The target is a Roadblock/LC7 family protein from Halobacteria.

Target sequence: MSGKLYRTDLDDELATGIVSAARTSLGDTLRSVLYFTPSAFDILYLRQDLYGSTADARDAKAQLVEFEQAGFSEVPVRTAVARRERNSDIGDYEFTVRFHENGFVVRVLQRDIGVLLTIGSMDVNAFEDAAIAIQRLLRGE

Starting minibinder sequence: LEISRKQQIDVLEFQLQFQERHGITEPYRMQHEVYVQEGDEPEILYMTVDLSPDEIKARIKELRS

Computed backbone of the complex, before any changes:
């Protein structure tokens, strides 16, 4: 039974697992964890010292989520194009890293579900470990 | 809109760490998606790197000087 209302129909066990995986790999560099679908999102973790109010935090994250929701349609197209081009063996989608001016975003997509991690410091090992762990959770593993 | 020097260094650092983690010592081509935003409209700019780890290190040093 969920003790929390989610806009994305996420259950508490999955939410806790995602936050735990992100915190394990990224530690204090983790700024936020967002769970999103094509139409909605939930903030699962937020460093409180980064925002002046909950409303400001949600507004900022909504803009980021709206931008990243495009990935649900972009990733399959990019994969199909790459398979037709000379880079025919790049494999399936794993995760996305975006380079922001003052941080990094890791995006994991699985079907119609996505997770965004906002992060303050570069560590490729930590990024990959977090993304892999979250992919396994989203697949039900 | 253009990719900042800090973002260019971050891209190069990522690719260096990736190539080192995966044991890639030759030039390796990656295209990176860099988020830039000024005002209300975000944009993805692309930065392509096709360098060996040694060349990446030299490029980072040059950008930091």
């Amino acid at each position: 039974m969920s003790g929390k209302l989610y806009r994305t129909d996420l259950d508490d066990e999955l939410a806790t697992g995602i936050v735990s995986a992100a915190r394990t790999s990224l530690g204090d560099t983790l700024r936020s964890v967002l769970y999103f679908t094509p139409s909605a999102f939930d903030i699962l973790y937020l460093r409180q010292d980064l925002y002046g109010s909950t409303a400001d935090a949600r507004d900022a994250k909504a803009q980021l989520v709206e931008f990243e929701q495009a990935g649900f349609s972009e990733v399959p197209v990019r994969t199909a194009v790459a398979r037709r081009e000379r880079n025919s063996d790049i494999g399936d989608y794993e995760f996305t890293v975006r380079f922001h001016e003052n941080g990094f975003v890791v995006r994991v997509l699985q079907r119609d579900i996505g997770v965004l991690l906002t992060i303050g410091s570069m560590d490729v090992n930590a990024f990959e470990d977090a993304a892999i762990a979250i992919q396994r959770l989203l697949r039900g593993e | 809109l253009e990719i900042s020097r800090k973002q260019q260094i971050d891209v190069l650092e990522f690719q260096l760490q990736f190539q080192e983690r995966h044991g890639i010592t030759e030039p390796y081509r990656m295209q990176h998606e860099v988020y830039v935003q000024e005002g209300d409209e975000p944009e993805i700019l692309y930065m392509t790197v096709d360098l060996s780890p040694d060349e990446i290190k030299a490029r980072i040093k040059e950008l930091r000087s």

Every structure and effect on binding described here is computed by a structure prediction model, so each is a plausible guess rather than a measurement.

What happens with E33L, which puts leucine in the binder's first strand where Glu33 forms a salt bridge with the target's Arg98? The replacement is predicted to weaken binding, and the binder can no longer be placed reliably on the target. Leucine has no charge to pair with arginine, which is the likely cost. The starting sequence remains the working design.

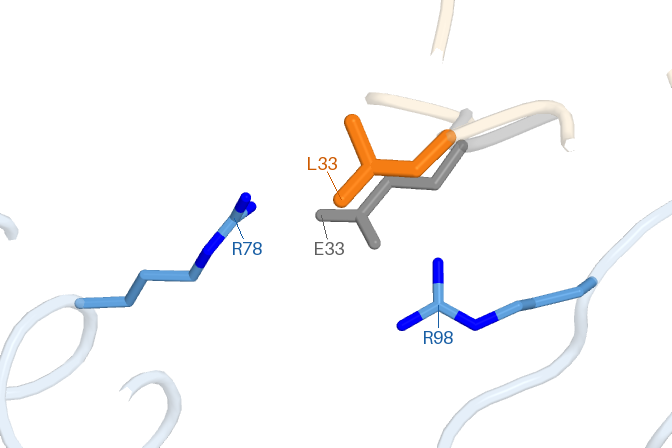
E33L laid onto the earlier design's pose, with the old side chain gray, the new one orange, and target Arg78 and Arg98 blue. Here and below, any dashes link polar atoms that lie close in one sampled model; only those that persist from model to model count as bonds in the text.

Val11, in the binder's first helix, rests against target Phe99, so how does the similarly shaped threonine of V11T fare? Computed binding goes down, and the arrangement of the complex becomes uncertain. Threonine trades a methyl group for a hydroxyl, which probably suits the nonpolar ring less well. Val11 stays.

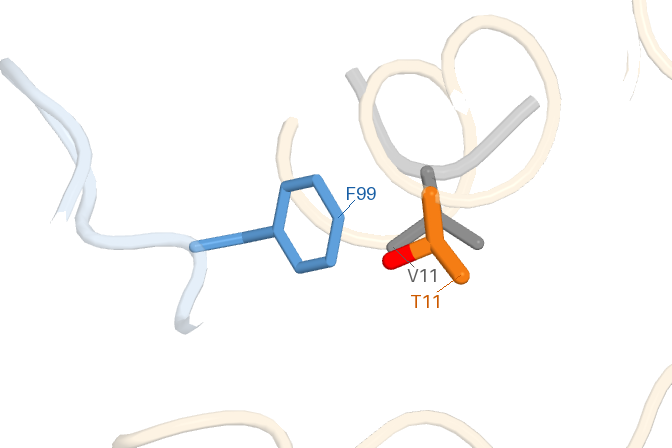
V11T beside the target's Phe99.

On the same helix, Gln17 touches target Val124 and hydrogen-bonds to its backbone. What does Q17F do? It is inferior by the score, with no dependable binding position, and is dropped. Phenylalanine could in principle lie against a valine, but its side chain cannot supply the hydrogen bond, which may be what matters here.

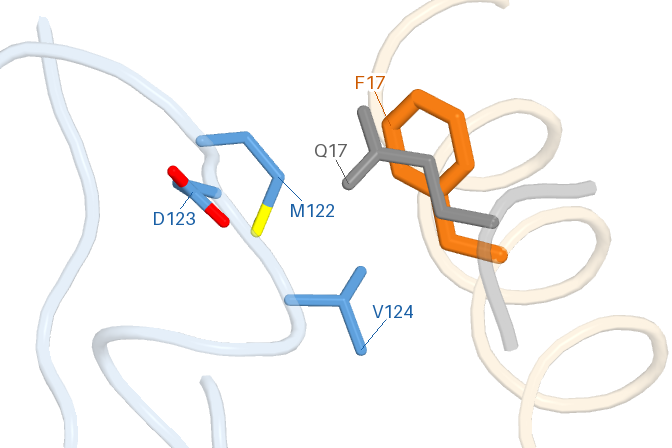
Q17F with target Met122, Asp123 and Val124.

The binder's Gln7, also in the first helix, hydrogen-bonds to the backbone of target Phe99 and lies against His100 and Glu101. Which way does Q7R move the prediction? Computed binding falls, and the model cannot settle on a complex. A longer, charged side chain may be hard to accommodate here, even near a glutamate. The working design is unchanged.

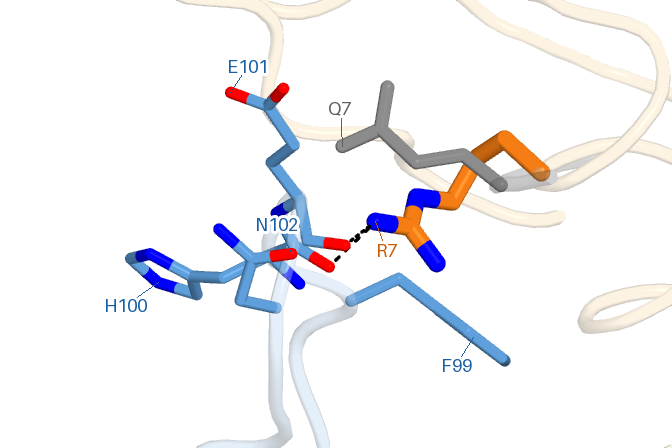
Q7R with target Phe99, His100, Glu101 and Asn102.

How does E33I compare, exchanging the binder's salt bridge to target Arg98 for isoleucine, a residue common in strands? Predicted binding weakens and no clear docking emerges, so Glu33 is retained. As with leucine, a hydrophobic side chain seems a poor substitute for the charge pair, whatever its preference for strands.

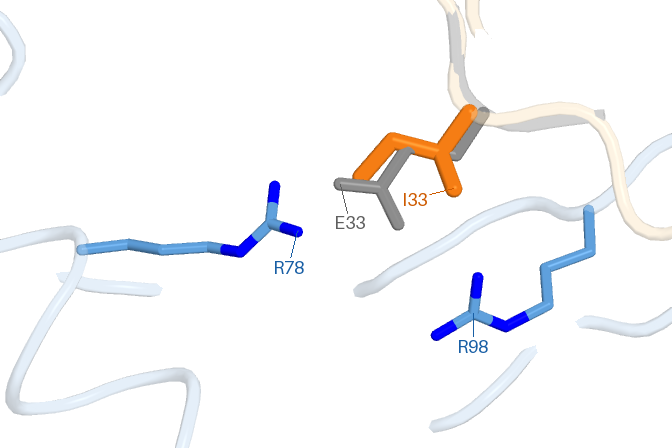
E33I laid onto the earlier design's pose, with target Arg78 and Arg98.

Asp10, in the binder's first helix, sits against target Phe104. What follows when D10W offers that ring an aromatic neighbor? The variant is inferior by the score and is set aside. Its placement is too uncertain to read contacts from, but tryptophan may need more room than the site offers.

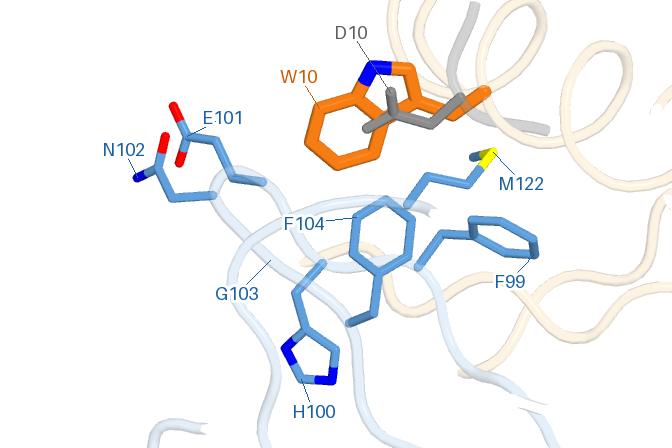
D10W with target residues Phe99 through Phe104, and Met122.

What if E33K reverses the charge of the binder glutamate that pairs with target Arg98? Computed binding drops, leaving no trustworthy picture of the complex, and the glutamate stays. Lysine would be expected to repel arginine. All three replacements here remove the negative charge, which points to the salt bridge as the common loss.

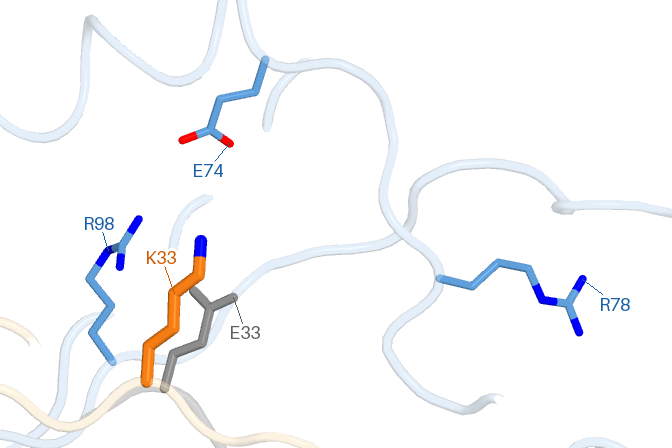
E33K with target Glu74, Arg78 and Arg98.

His32, in the binder's first strand, leans on target Phe99. How does the larger ring of H32W perform? It is predicted to weaken binding and is not kept. The binder's position becomes doubtful, possibly because a double ring crowds a spot that histidine fits.

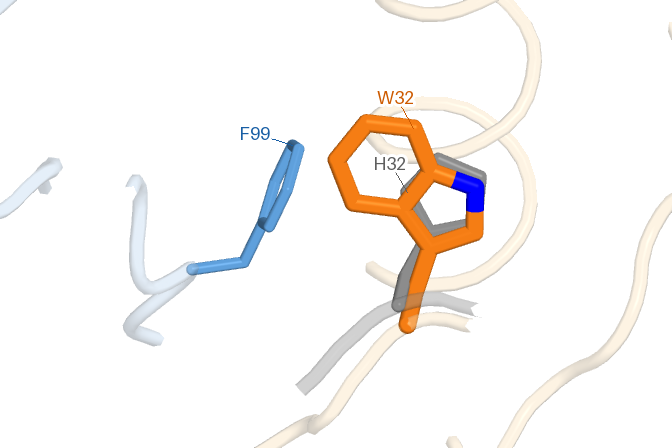
H32W next to target Phe99.

What comes of Q17W, which puts tryptophan where the binder's glutamine touches target Val124 and bonds to its backbone? This round lowers computed binding and yields no reliable complex, so Gln17 remains. Both aromatic replacements suggest that the site prefers a slim, flexible amide that can reach the backbone at a suitable angle.

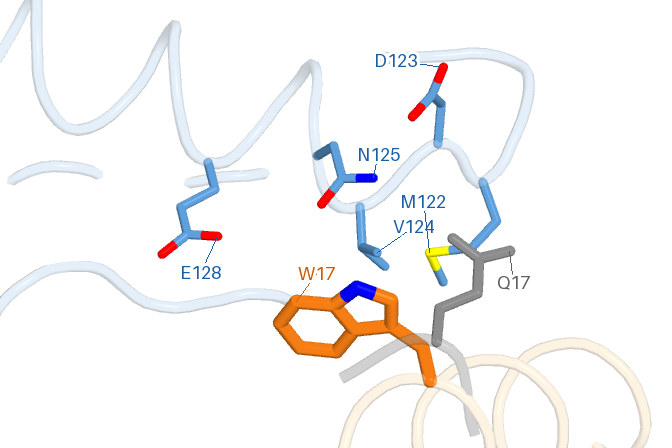
Q17W with target Met122, Asp123, Val124, Asn125 and Glu128.

Back at the binder's Asp10, which touches target Phe104, what does the single ring of D10F bring? Predicted binding is weaker, the docking is unresolved, and the replacement is discarded. Bulk could again be responsible, though both phenylalanine and tryptophan also take away a charge.

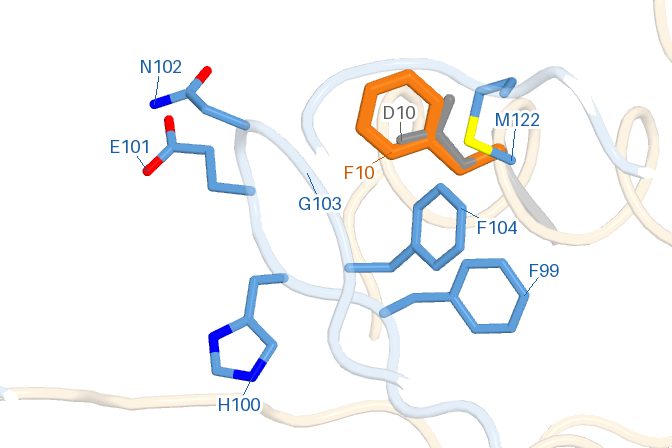
D10F with the target's Phe99 to Phe104 stretch and Met122.

And how does D10I fare, setting a branched aliphatic side chain where that aspartate meets target Phe104? It too is inferior by the score, without a convincing placement, so Asp10 stays. Three hydrophobic residues of different shapes have now lost ground, suggesting that this position favors something small and polar despite its aromatic neighbor.

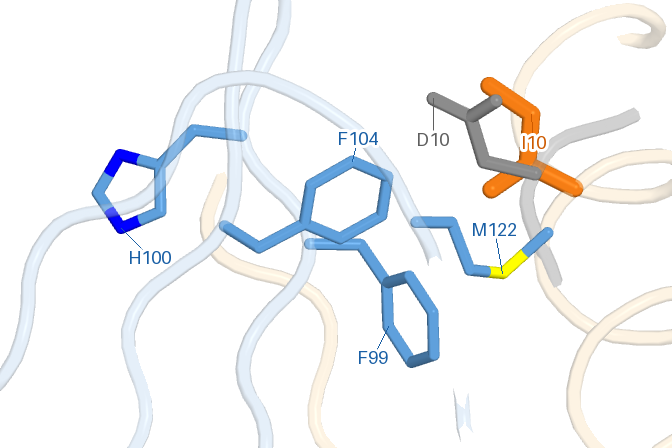
D10I with target Phe99, His100, Phe104 and Met122.

His22, in the binder's first helix, hydrogen-bonds to target Glu128. What is the effect of trimming it with H22A? Computed binding is about the same, and the working design keeps histidine. Ala22 makes no consistent contact, and binder Arg21 stops resting against target Asn125. Both lost interactions therefore seem to contribute little.

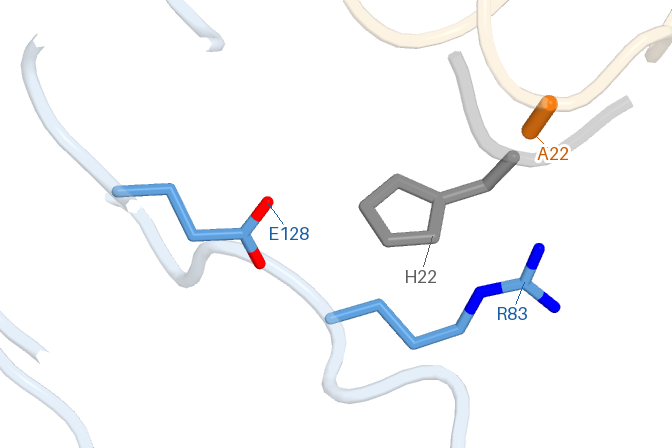
H22A with target Arg83 and Glu128.

What about H32F, which swaps the binder histidine lying against target Phe99 for a nonpolar ring? Computed binding declines and the complex is poorly defined, so His32 is retained. Taken with the tryptophan result, this suggests that histidine's compactness or polarity matters more than aromatic character alone.

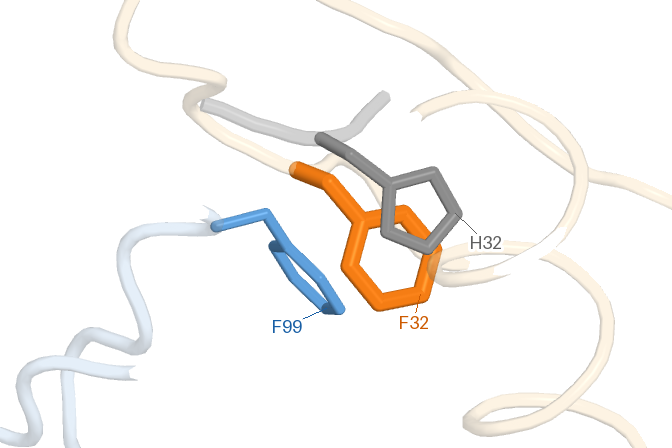
H32F alongside target Phe99.

Ser52 lies in a binder loop and has no lasting contact with the target. What does S52N do? It is predicted to strengthen binding by a large margin and becomes part of the working design. Asn52 has no lasting contact either, so the contacts do not explain the gain. An effect on the loop's shape or the binder's fold is one possibility.

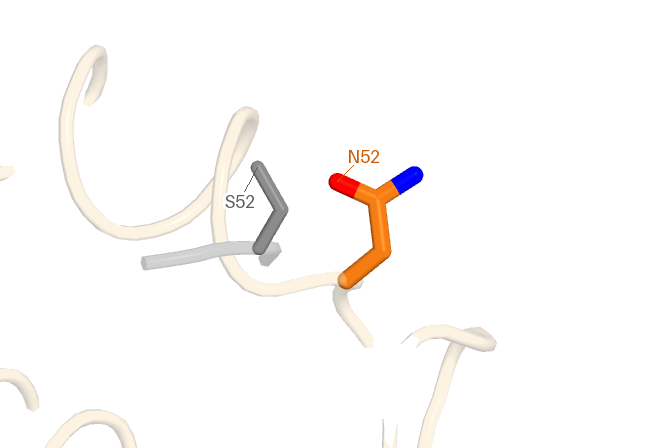
S52N, with no target residue close enough to be drawn.

In this new working design, Tyr46 of the binder's second strand lies against target Val77. How does Y46R compare? Predicted binding hardly changes, and tyrosine stays. Arg46 only grazes Val77, which suggests that close contact at this spot adds little.

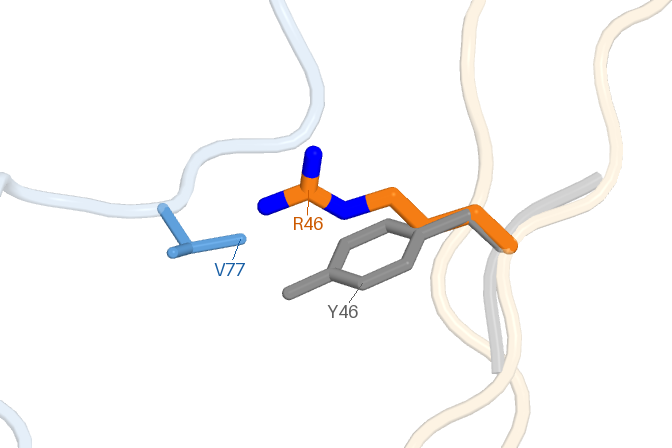
Y46R near target Val77.

What happens when Q7V shortens the binder glutamine that bonds to the backbone of target Phe99 and touches His100 and Glu101? Computed binding goes up, and the replacement is carried forward with S52N. Val7 keeps only the contact with Glu101. Elsewhere, binder Tyr35 now meets target Arg98, while binder Val34 loses touch with Phe99. The hydrogen bond appears dispensable, and a compact side chain may let the surfaces settle together in a way that long arginine does not, although arginine was tried without S52N.

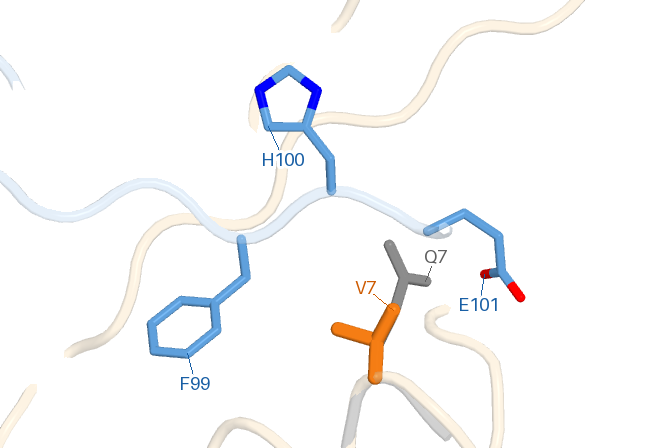
Q7V with target Phe99, His100 and Glu101.

Gln31, in the binder's first strand, has no regular partner on the target. What results from giving it a negative charge with Q31E? The variant is about level by the score and is not adopted. Glu31 does form a salt bridge with target Arg78. Binder Glu33 also settles against target Arg98, and binder Gln37 and the backbone of Asp40 hydrogen-bond to target Gln63. The new polar contacts may only repay the cost of shedding water.

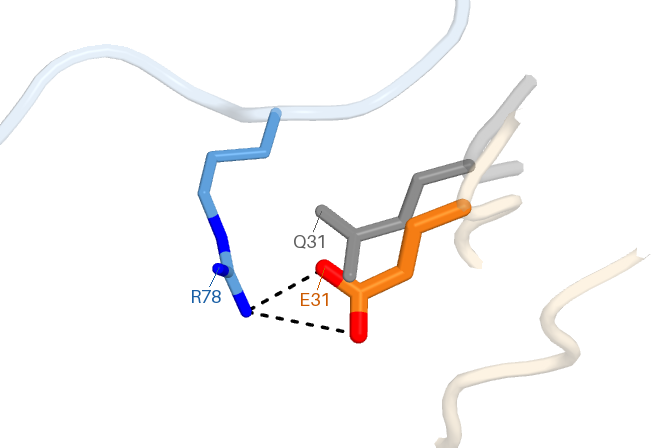
Q31E with target Arg78.

Glu2 sits in a loop at the binder's N-terminus, without a stable target contact. How does E2S turn out? It is superior by the score and joins the working design. Ser2 likewise has no stable contact, leaving the gain unexplained. Removing a negative charge might help against this acidic target, but that is conjecture.

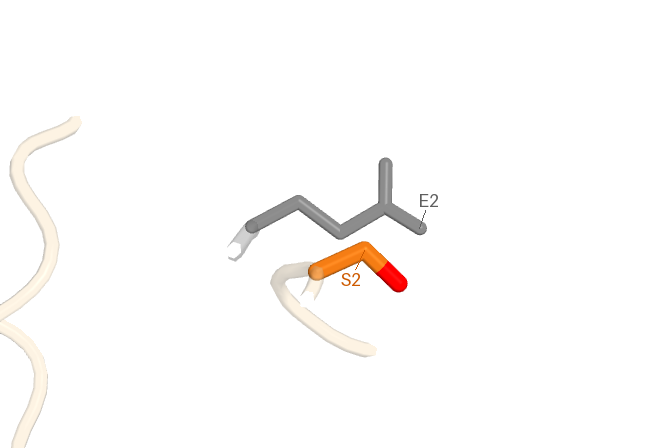
E2S, with no target residue near enough to show.

The best design overall carries E2S, Q7V and S52N. Its computed binding is far better than that of the start, and its interface is predicted with confidence.

Final sequence: LSISRKVQIDVLEFQLQFQERHGITEPYRMQHEVYVQEGDEPEILYMTVDLNPDEIKARIKELRS

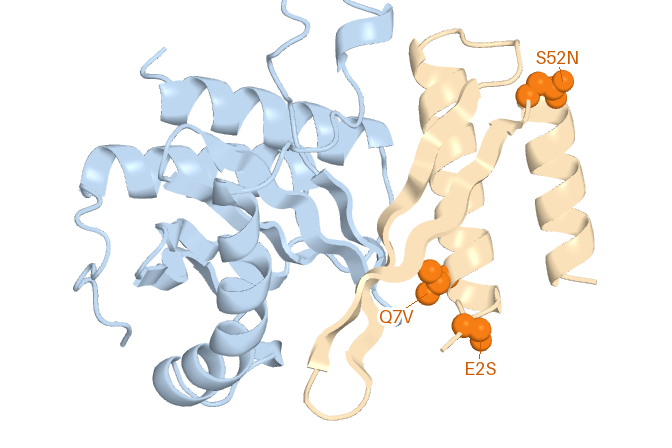
The whole final complex, with the target pale blue, the binder pale orange, and side chains that differ from the start as orange spheres.

The predictions favor a binder that covers the target's hydrophobic patch with a helix and pairs a strand with the backbone at target Phe99. In the modelled complex, binder Phe14 lies among target Thr79, Val97, Phe99, Met122, Val124 and Phe127, and binder Phe18 meets Ala80 and Val124. The binder's Tyr35, Pro42 and Ile44 cover target Phe67, while its Arg21 forms salt bridges with Glu128 and Asp129. These binder positions were never varied, so their importance is inferred from contacts alone.

Among the binder positions tested, the predictions favor an acidic residue at 33 facing target Arg98, nonpolar valine at 11 and histidine at 32 against Phe99, glutamine at 17 for the Val124 backbone, small polar aspartate at 10 beside Phe104, and compact valine at 7 beside Glu101. They also favor Asn52 and Ser2 in the binder's loops, and are indifferent to the replacements tried at 22, 31 and 46.

They disfavor removing the negative charge at binder position 33, a hydroxyl at 11, arginine at 7, hydrophobic residues at 10, and bulky aromatics at 17 or 32. All of those were tested on the starting design, whose modelled placement may be easy to disturb. Within that limit, neither added hydrophobic bulk nor extra polar contacts is enough in itself to raise predicted binding to this target.